Scientist: One glutamate on this target is ringed by three arginines and a tyrosine from the starting antibody. The target is a HicB-like antitoxin domain-containing protein, and the binder is an Fv.

Target: MPHYLIEIFWSDEDDGYIATVPDLPGCSAWGKTQTEAAREIEPAMTAWIDACRKSGDPIPNPSTQARQAA

Starting Fv: VH: EVQLVESGGGLVQPGGSLRLSCAASGFNFRHRFMNWVRQAPGKGLEWVSYIDGGGSTIYYADSVKGRFTISRDNAKNSLYLQMNSLRAEDTAVYYCARERFGVGKAFIGHRFHYWGQGTLVTVSS VL: DIVMTQSPLSLPVTPGEPASISCRSSQSLVEIFGYYYVDWYLQKPGQSPQLLIYLASNRASGVPDRFSGSGSGTDFTLKISRVEAEDVGVYYCMQGSRKSTFGQGTRLEIK

Computed backbone of the complex, before any changes:
Amino acid sequence: MPHYLIEIFWSDEDDGYIATVPDLPGCSAWGKTQTEAAREIEPAMTAWIDACRKSGDPIPNPSTQARQAA
Amino acid sequence: EVQLVESGGGLVQPGGSLRLSCAASGFNFRHRFMNWVRQAPGKGLEWVSYIDGGGSTIYYADSVKGRFTISRDNAKNSLYLQMNSLRAEDTAVYYCARERFGVGKAFIGHRFHYWGQGTLVTVSS
Amino acid sequence: DIVMTQSPLSLPVTPGEPASISCRSSQSLVEIFGYYYVDWYLQKPGQSPQLLIYLASNRASGVPDRFSGSGSGTDFTLKISRVEAEDVGVYYCMQGSRKSTFGQGTRLEIK
Repeated sequence: MPHYLIEIFWSDEDDGYIATVPDLPGCSAWGKTQTEAAREIEPAMTAWIDACRKSGDPIPNPSTQARQAA
Repeated sequence: EVQLVESGGGLVQPGGSLRLSCAASGFNFRHRFMNWVRQAPGKGLEWVSYIDGGGSTIYYADSVKGRFTISRDNAKNSLYLQMNSLRAEDTAVYYCARERFGVGKAFIGHRFHYWGQGTLVTVSS
Repeated sequence: DIVMTQSPLSLPVTPGEPASISCRSSQSLVEIFGYYYVDWYLQKPGQSPQLLIYLASNRASGVPDRFSGSGSGTDFTLKISRVEAEDVGVYYCMQGSRKSTFGQGTRLEIK
């Protein structure tokens, strides 16, 4: 498993915490708490990467740069 | 309410350049992944480019790679598409689109949940 | 790249009758925790596209329950149980991998 950046933030739209993996578009998880979201994103990353392997799509390299804030 | 408003379209000659903008409002722009999707007149939809919330992860369709540059300014709640070396086949309405994150276990989000109204780019002599 | 092929490309329908649109992928799509990343969009005349169905079978918020989606592997279907005049437009399927790809569209018309 490459070492991807994971972000966790509150989403009013989803009434909960969202964990996202920016290098894996669409890969996300939801939790009532930050800890729950962090727990759920790990299997999401595994499943996303496995889908790439099965489809023959290239697995993205992780971004090592710090995320720019607005 | 989520609003996305594209601008910057117009008539340009082949080989020319244009910069599209998408003004976002009604949500926390910096956390949201953004996309450009285009539609040639009378044709179907084609995904063009993706940018993450921080602007560090970027993908392009092969048809535009090397000619187009996606960027964002989170302080201005704005998404951009710099289009260089334009070709006739780039003629299209260009939409900006915002994702909505998935919920539940190991979930994939919806890349094109919210759409702007589009801006027309015409590449012609 | 995965090619999404829609059938039919033109669909004239009598109001009140059912409609069905097929979408086939060029290769078997990978199931992730029981879901296929296939969306359906509607573009009404003069409007931007709008999401109808996500993850093959889930209706987006505000979409009437006469719309339903199903499918697996390479074959996906959007059904409208009773077509209404407001359903006119072009329907697109899309597979949502990193390089998302759309079907060529199905134009639904009232005859």

Colleague: Numbering sequentially along each chain, that is target E13, met by heavy-chain (HC) R32, R98, R100 and Y114. HC CDR-H3 also pairs with the target's backbone, while light-chain (LC) CDR-L1 rests on a helix. All structures and outcomes here are computed, with each change judged from a predicted interface rather than measured.

Scientist: What does HC Y50W/F101W/A106Y do?

Colleague: It ranks far lower than the start, with no reliable binding mode. HC Y50 lay against target P25, HC F101 covered target F9, I18, T20 and S28, and HC A106 grazed S28. All three grow, so crowding is plausible, but none can be singled out.

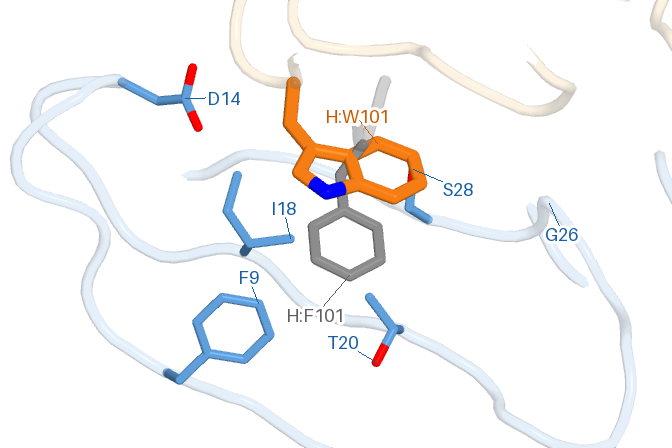
HC F101W near target F9, I18, T20 and S28, with the old side chain gray, the new one orange and target residues blue. Here and below, any dashes link polar atoms that lie close in one sampled model; only those that persist from model to model count as bonds in the text.

Scientist: And LC F33L?

Colleague: It is predicted to be harmless, though no gain, so the start remains the running best. The phenylalanine touched target P43 and A47; leucine touches A44 and A47. This small nonpolar patch seems to accept either.

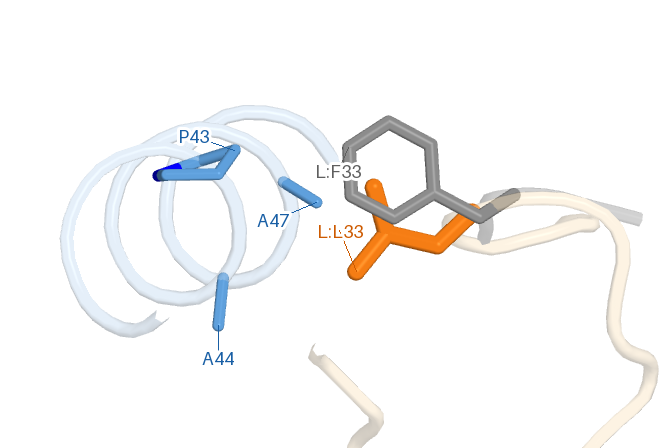
LC F33L beside target P43, A44 and A47.

Scientist: What about HC R98N?

Colleague: That is expected to hurt badly. The arginine formed a salt bridge with target E13, and without it the model cannot place the antibody confidently. Asparagine is shorter and neutral, so probably lacks both the reach and the charge.

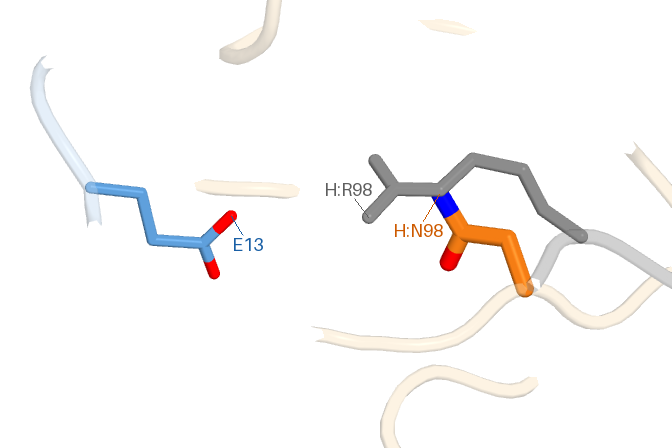
HC R98N with target E13.

Scientist: How does HC G54N/G109S fare?

Colleague: It ranks much lower, with no dependable pose. HC G54 only brushed target R67 and Q68, while HC G109 made a backbone hydrogen bond with target G26. A side chain might disturb that close approach, though the substitutions aren't separated.

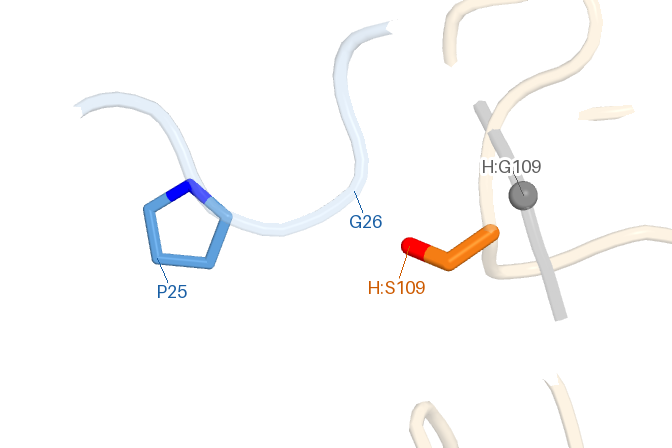
HC G109S near target P25 and G26.

Scientist: And HC K105G?

Colleague: It is predicted to be very harmful, leaving the pose uncertain. The lysine hardly touched target E40, so contacts don't explain it. Glycine may loosen CDR-H3, or the charge may matter near this acidic helix.

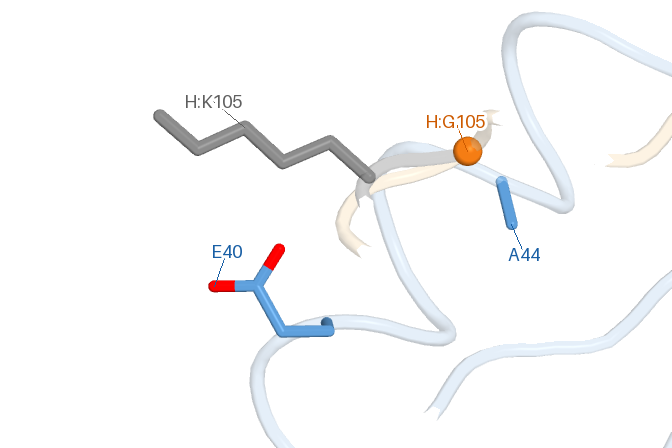
HC K105G near target E40 and A44.

Scientist: What if HC T57I/F101L is combined with LC F33L?

Colleague: This mutant is expected to enhance affinity and becomes the running best. HC I57 keeps contact with target P22 but gives up threonine's hydrogen bond to D23. HC L101 retains only target S28 of its four neighbours. Meanwhile HC R32 gains target F9 and a salt bridge to D14, and LC R98 reaches target D57. LC F33L alone was neutral, which hints that the HC changes let the antibody settle better.

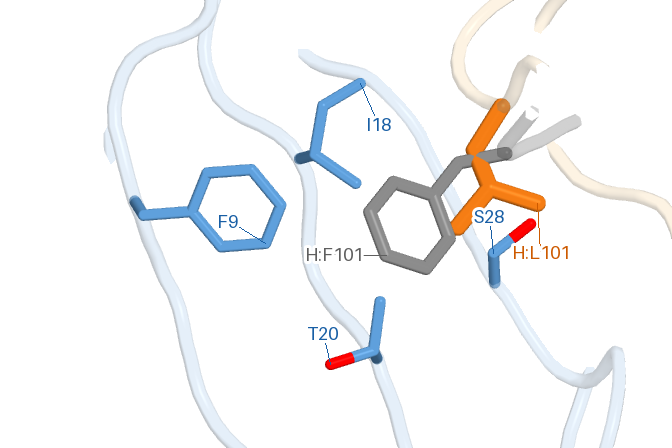
HC F101L among target F9, I18, T20 and S28.

Scientist: From there, HC Y50Q/S56R/L101I?

Colleague: It ranks lower and is dropped. HC Q50 mostly loses the tyrosine's contact with target P25, HC R56 reaches target A66, and HC I101 adds target I18. Losing an aromatic ring against proline may outweigh those additions.

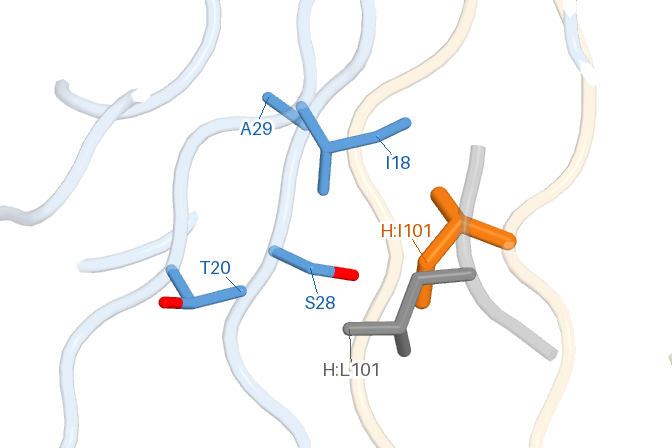
HC L101I near target I18, T20, S28 and A29.

Scientist: What about HC R32Y/D52S/S56N?

Colleague: Those are expected to reduce affinity. HC Y32 still touches target F9, but the arginine's hydrogen bond to S11 and salt bridges to E13 and D14 are gone. HC S52 retreats from target P22, HC N56 bonds to target D23, and the antibody shifts. The lost charge is a likely, unproven cause.

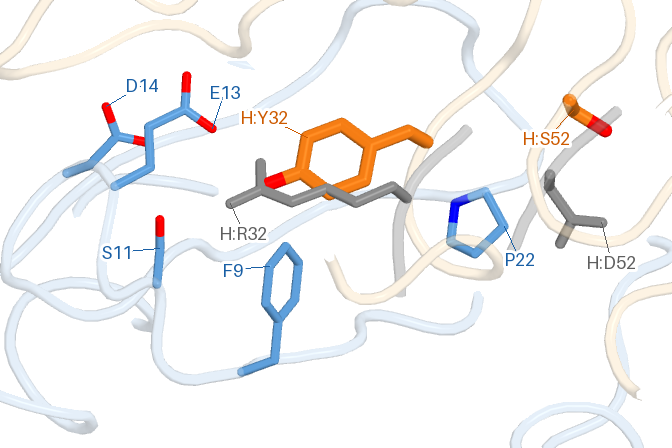
HC R32Y/D52S with target F9, S11, E13, D14 and P22.

Scientist: And HC G55D/F107S?

Colleague: The pair is predicted to be helpful and is carried forward. HC position 55 has no lasting target contact either way, and HC S107 keeps the backbone hydrogen bond to target S28, which evidently needs no ring. HC I108 moves from target G26 to A44, and HC H110 takes up G26. The loop may sit better, but neither substitution can take sole credit.

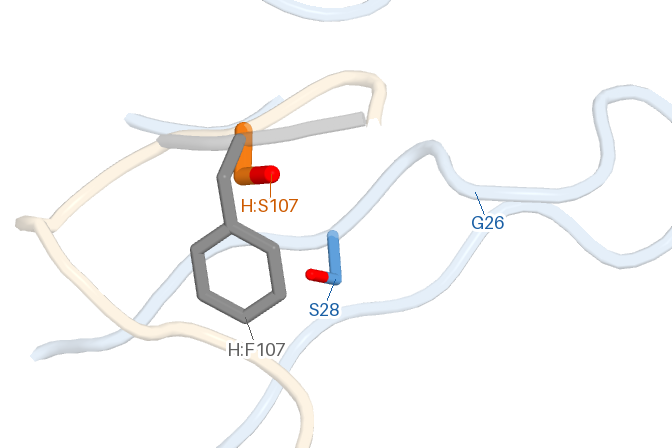
HC F107S beside target G26 and S28.

Scientist: What does HC G104A do on top of that?

Colleague: It ranks higher, giving a new running best. The glycine had no consistent contact, and alanine only skims target W30. Nearby bonds reshuffle: HC R32 gains a salt bridge to target E13 as HC R100 loses one. Alanine may restrict the loop usefully, but the contacts offer no clear explanation.

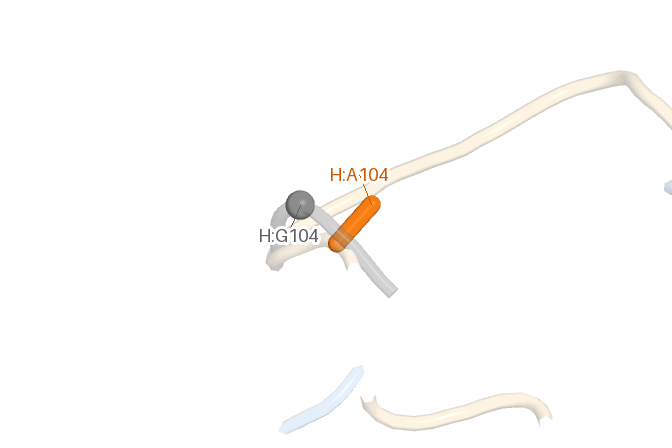
Close-up of HC G104A, with no target residue near enough to draw.

Scientist: How about HC F33E?

Colleague: It is expected to hurt. The phenylalanine by now only grazes target T20, and glutamate just brushes P25 and G26. HC Y59 also loses its hydrogen bond to the target D23 backbone. A charge probably suits this largely uncharged patch poorly.

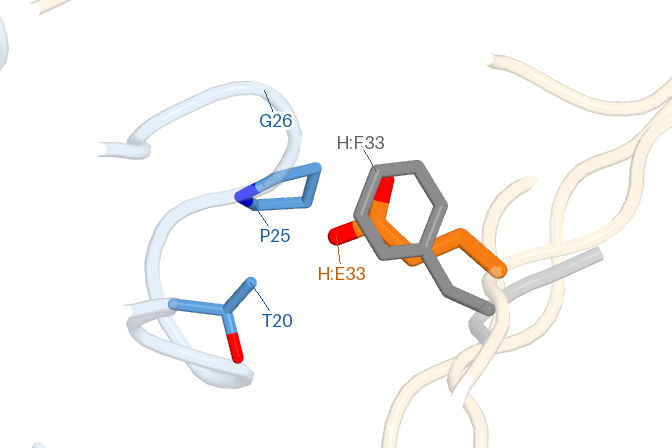
HC F33E near target T20, P25 and G26.

Scientist: And HC G53S/G54N?

Colleague: That mutant ranks lower too. Both glycines were only lightly touching target R67, and both replacements hydrogen-bond to target E7. The new bonds don't explain a drop; perhaps this turn needs glycine's backbone freedom.

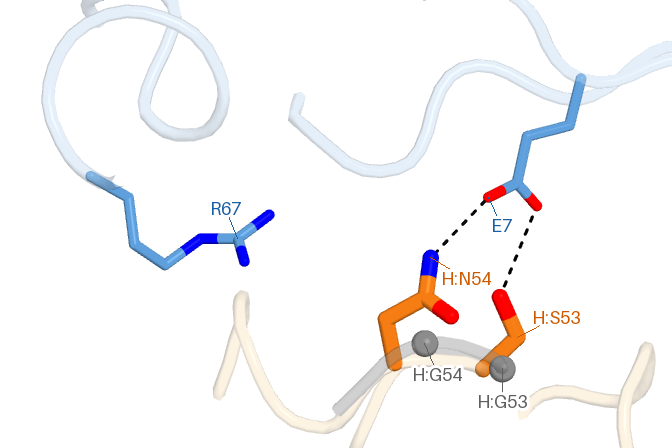
HC G53S/G54N with target E7 and R67.

Scientist: What happens with HC F33E/G53S/G54N together?

Colleague: A large loss of affinity is predicted. HC E33 bonds to the target G26 backbone, and HC N54 bonds to target E7 and touches T64 and R67, while HC S53 makes only glancing contacts. HC Y59 again loses its bond to target D23. The two penalties appear to accumulate despite the new contacts.

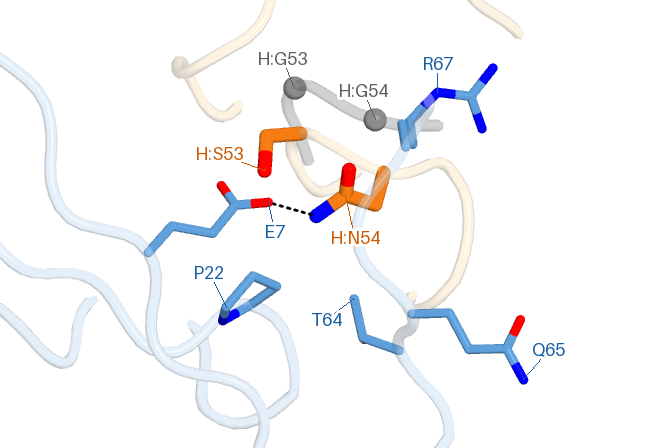
HC G53S/G54N near target E7, P22, T64 and R67.

Scientist: What about HC G102A?

Colleague: It is predicted to be harmful. The glycine's backbone bonded to target D14; alanine's bonds to S28 instead, and the residue nestles against target I18, A29 and W30. The methyl group may pull the loop from a better arrangement.

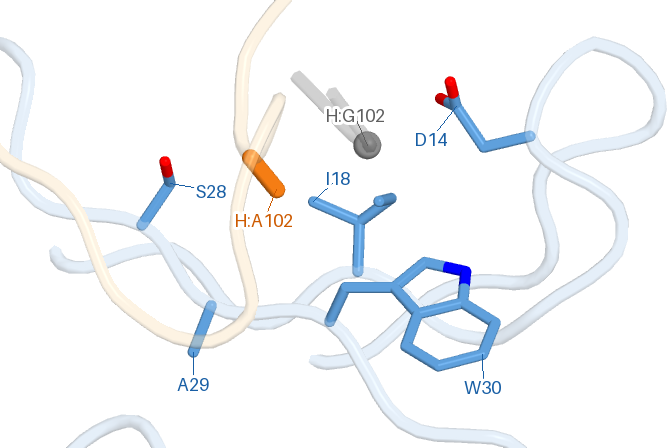
HC G102A among target D14, I18, S28, A29 and W30.

Scientist: And HC H113D?

Colleague: It ranks below the running best. The histidine made no regular target contact, but aspartate puts a negative charge near target E13, so repulsion is a reasonable inference. HC R32 also loses target F9 and S11, while gaining D14.

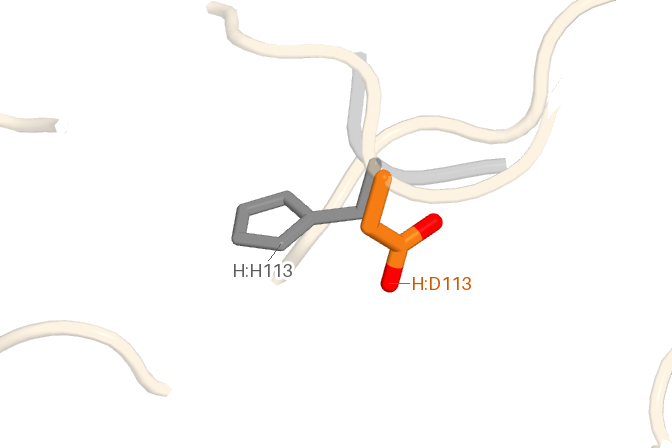
Close-up of HC H113D, with no target residue near enough to draw.

Scientist: Which design comes out best overall?

Colleague: The one carrying HC G55D/T57I/F101L/G104A/F107S and LC F33L. It ranks far above the start, with a confidently predicted interface.

Final Fv: VH: EVQLVESGGGLVQPGGSLRLSCAASGFNFRHRFMNWVRQAPGKGLEWVSYIDGGDSIIYYADSVKGRFTISRDNAKNSLYLQMNSLRAEDTAVYYCARERLGVAKASIGHRFHYWGQGTLVTVSS VL: DIVMTQSPLSLPVTPGEPASISCRSSQSLVEILGYYYVDWYLQKPGQSPQLLIYLASNRASGVPDRFSGSGSGTDFTLKISRVEAEDVGVYYCMQGSRKSTFGQGTRLEIK

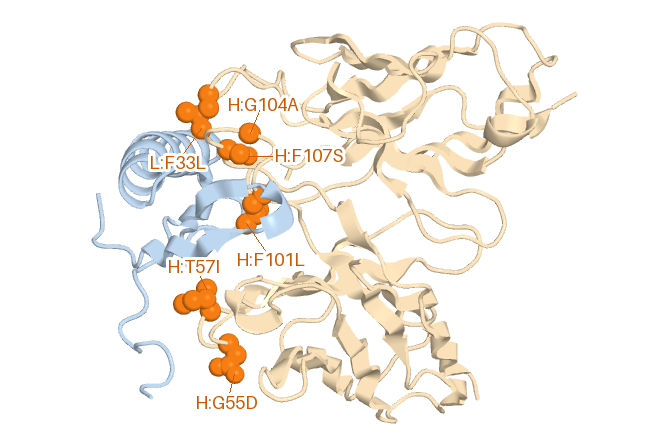
The final complex, with the target pale blue, the binder pale orange and side chains that differ from the start as orange spheres.

Scientist: So what does this target want from a binder?

Colleague: The predictions favor positive charge around target E13 and D14, from HC R32, R98 and R100. In the final model, HC K105 also pairs with target E36, and LC R98 and K99 with target D57. HC positions 105, 107 and 109 bond through their backbones to target W30, S28 and G26, and serine suffices at 107.

Target P22 and P25 suit nonpolar or aromatic partners, namely HC I57, Y50 and Y59. Medium aliphatic side chains serve at HC 101, against target I18, and at HC 108 and LC 33, against the helix around target A47.

The predictions also favor alanine at HC 104 and keeping glycine at HC 102 and, less certainly, 53, 54 and 109. They argue against acids at HC 33 and 113, removing HC R98 or K105, and enlarging HC 50, 101 and 106 together.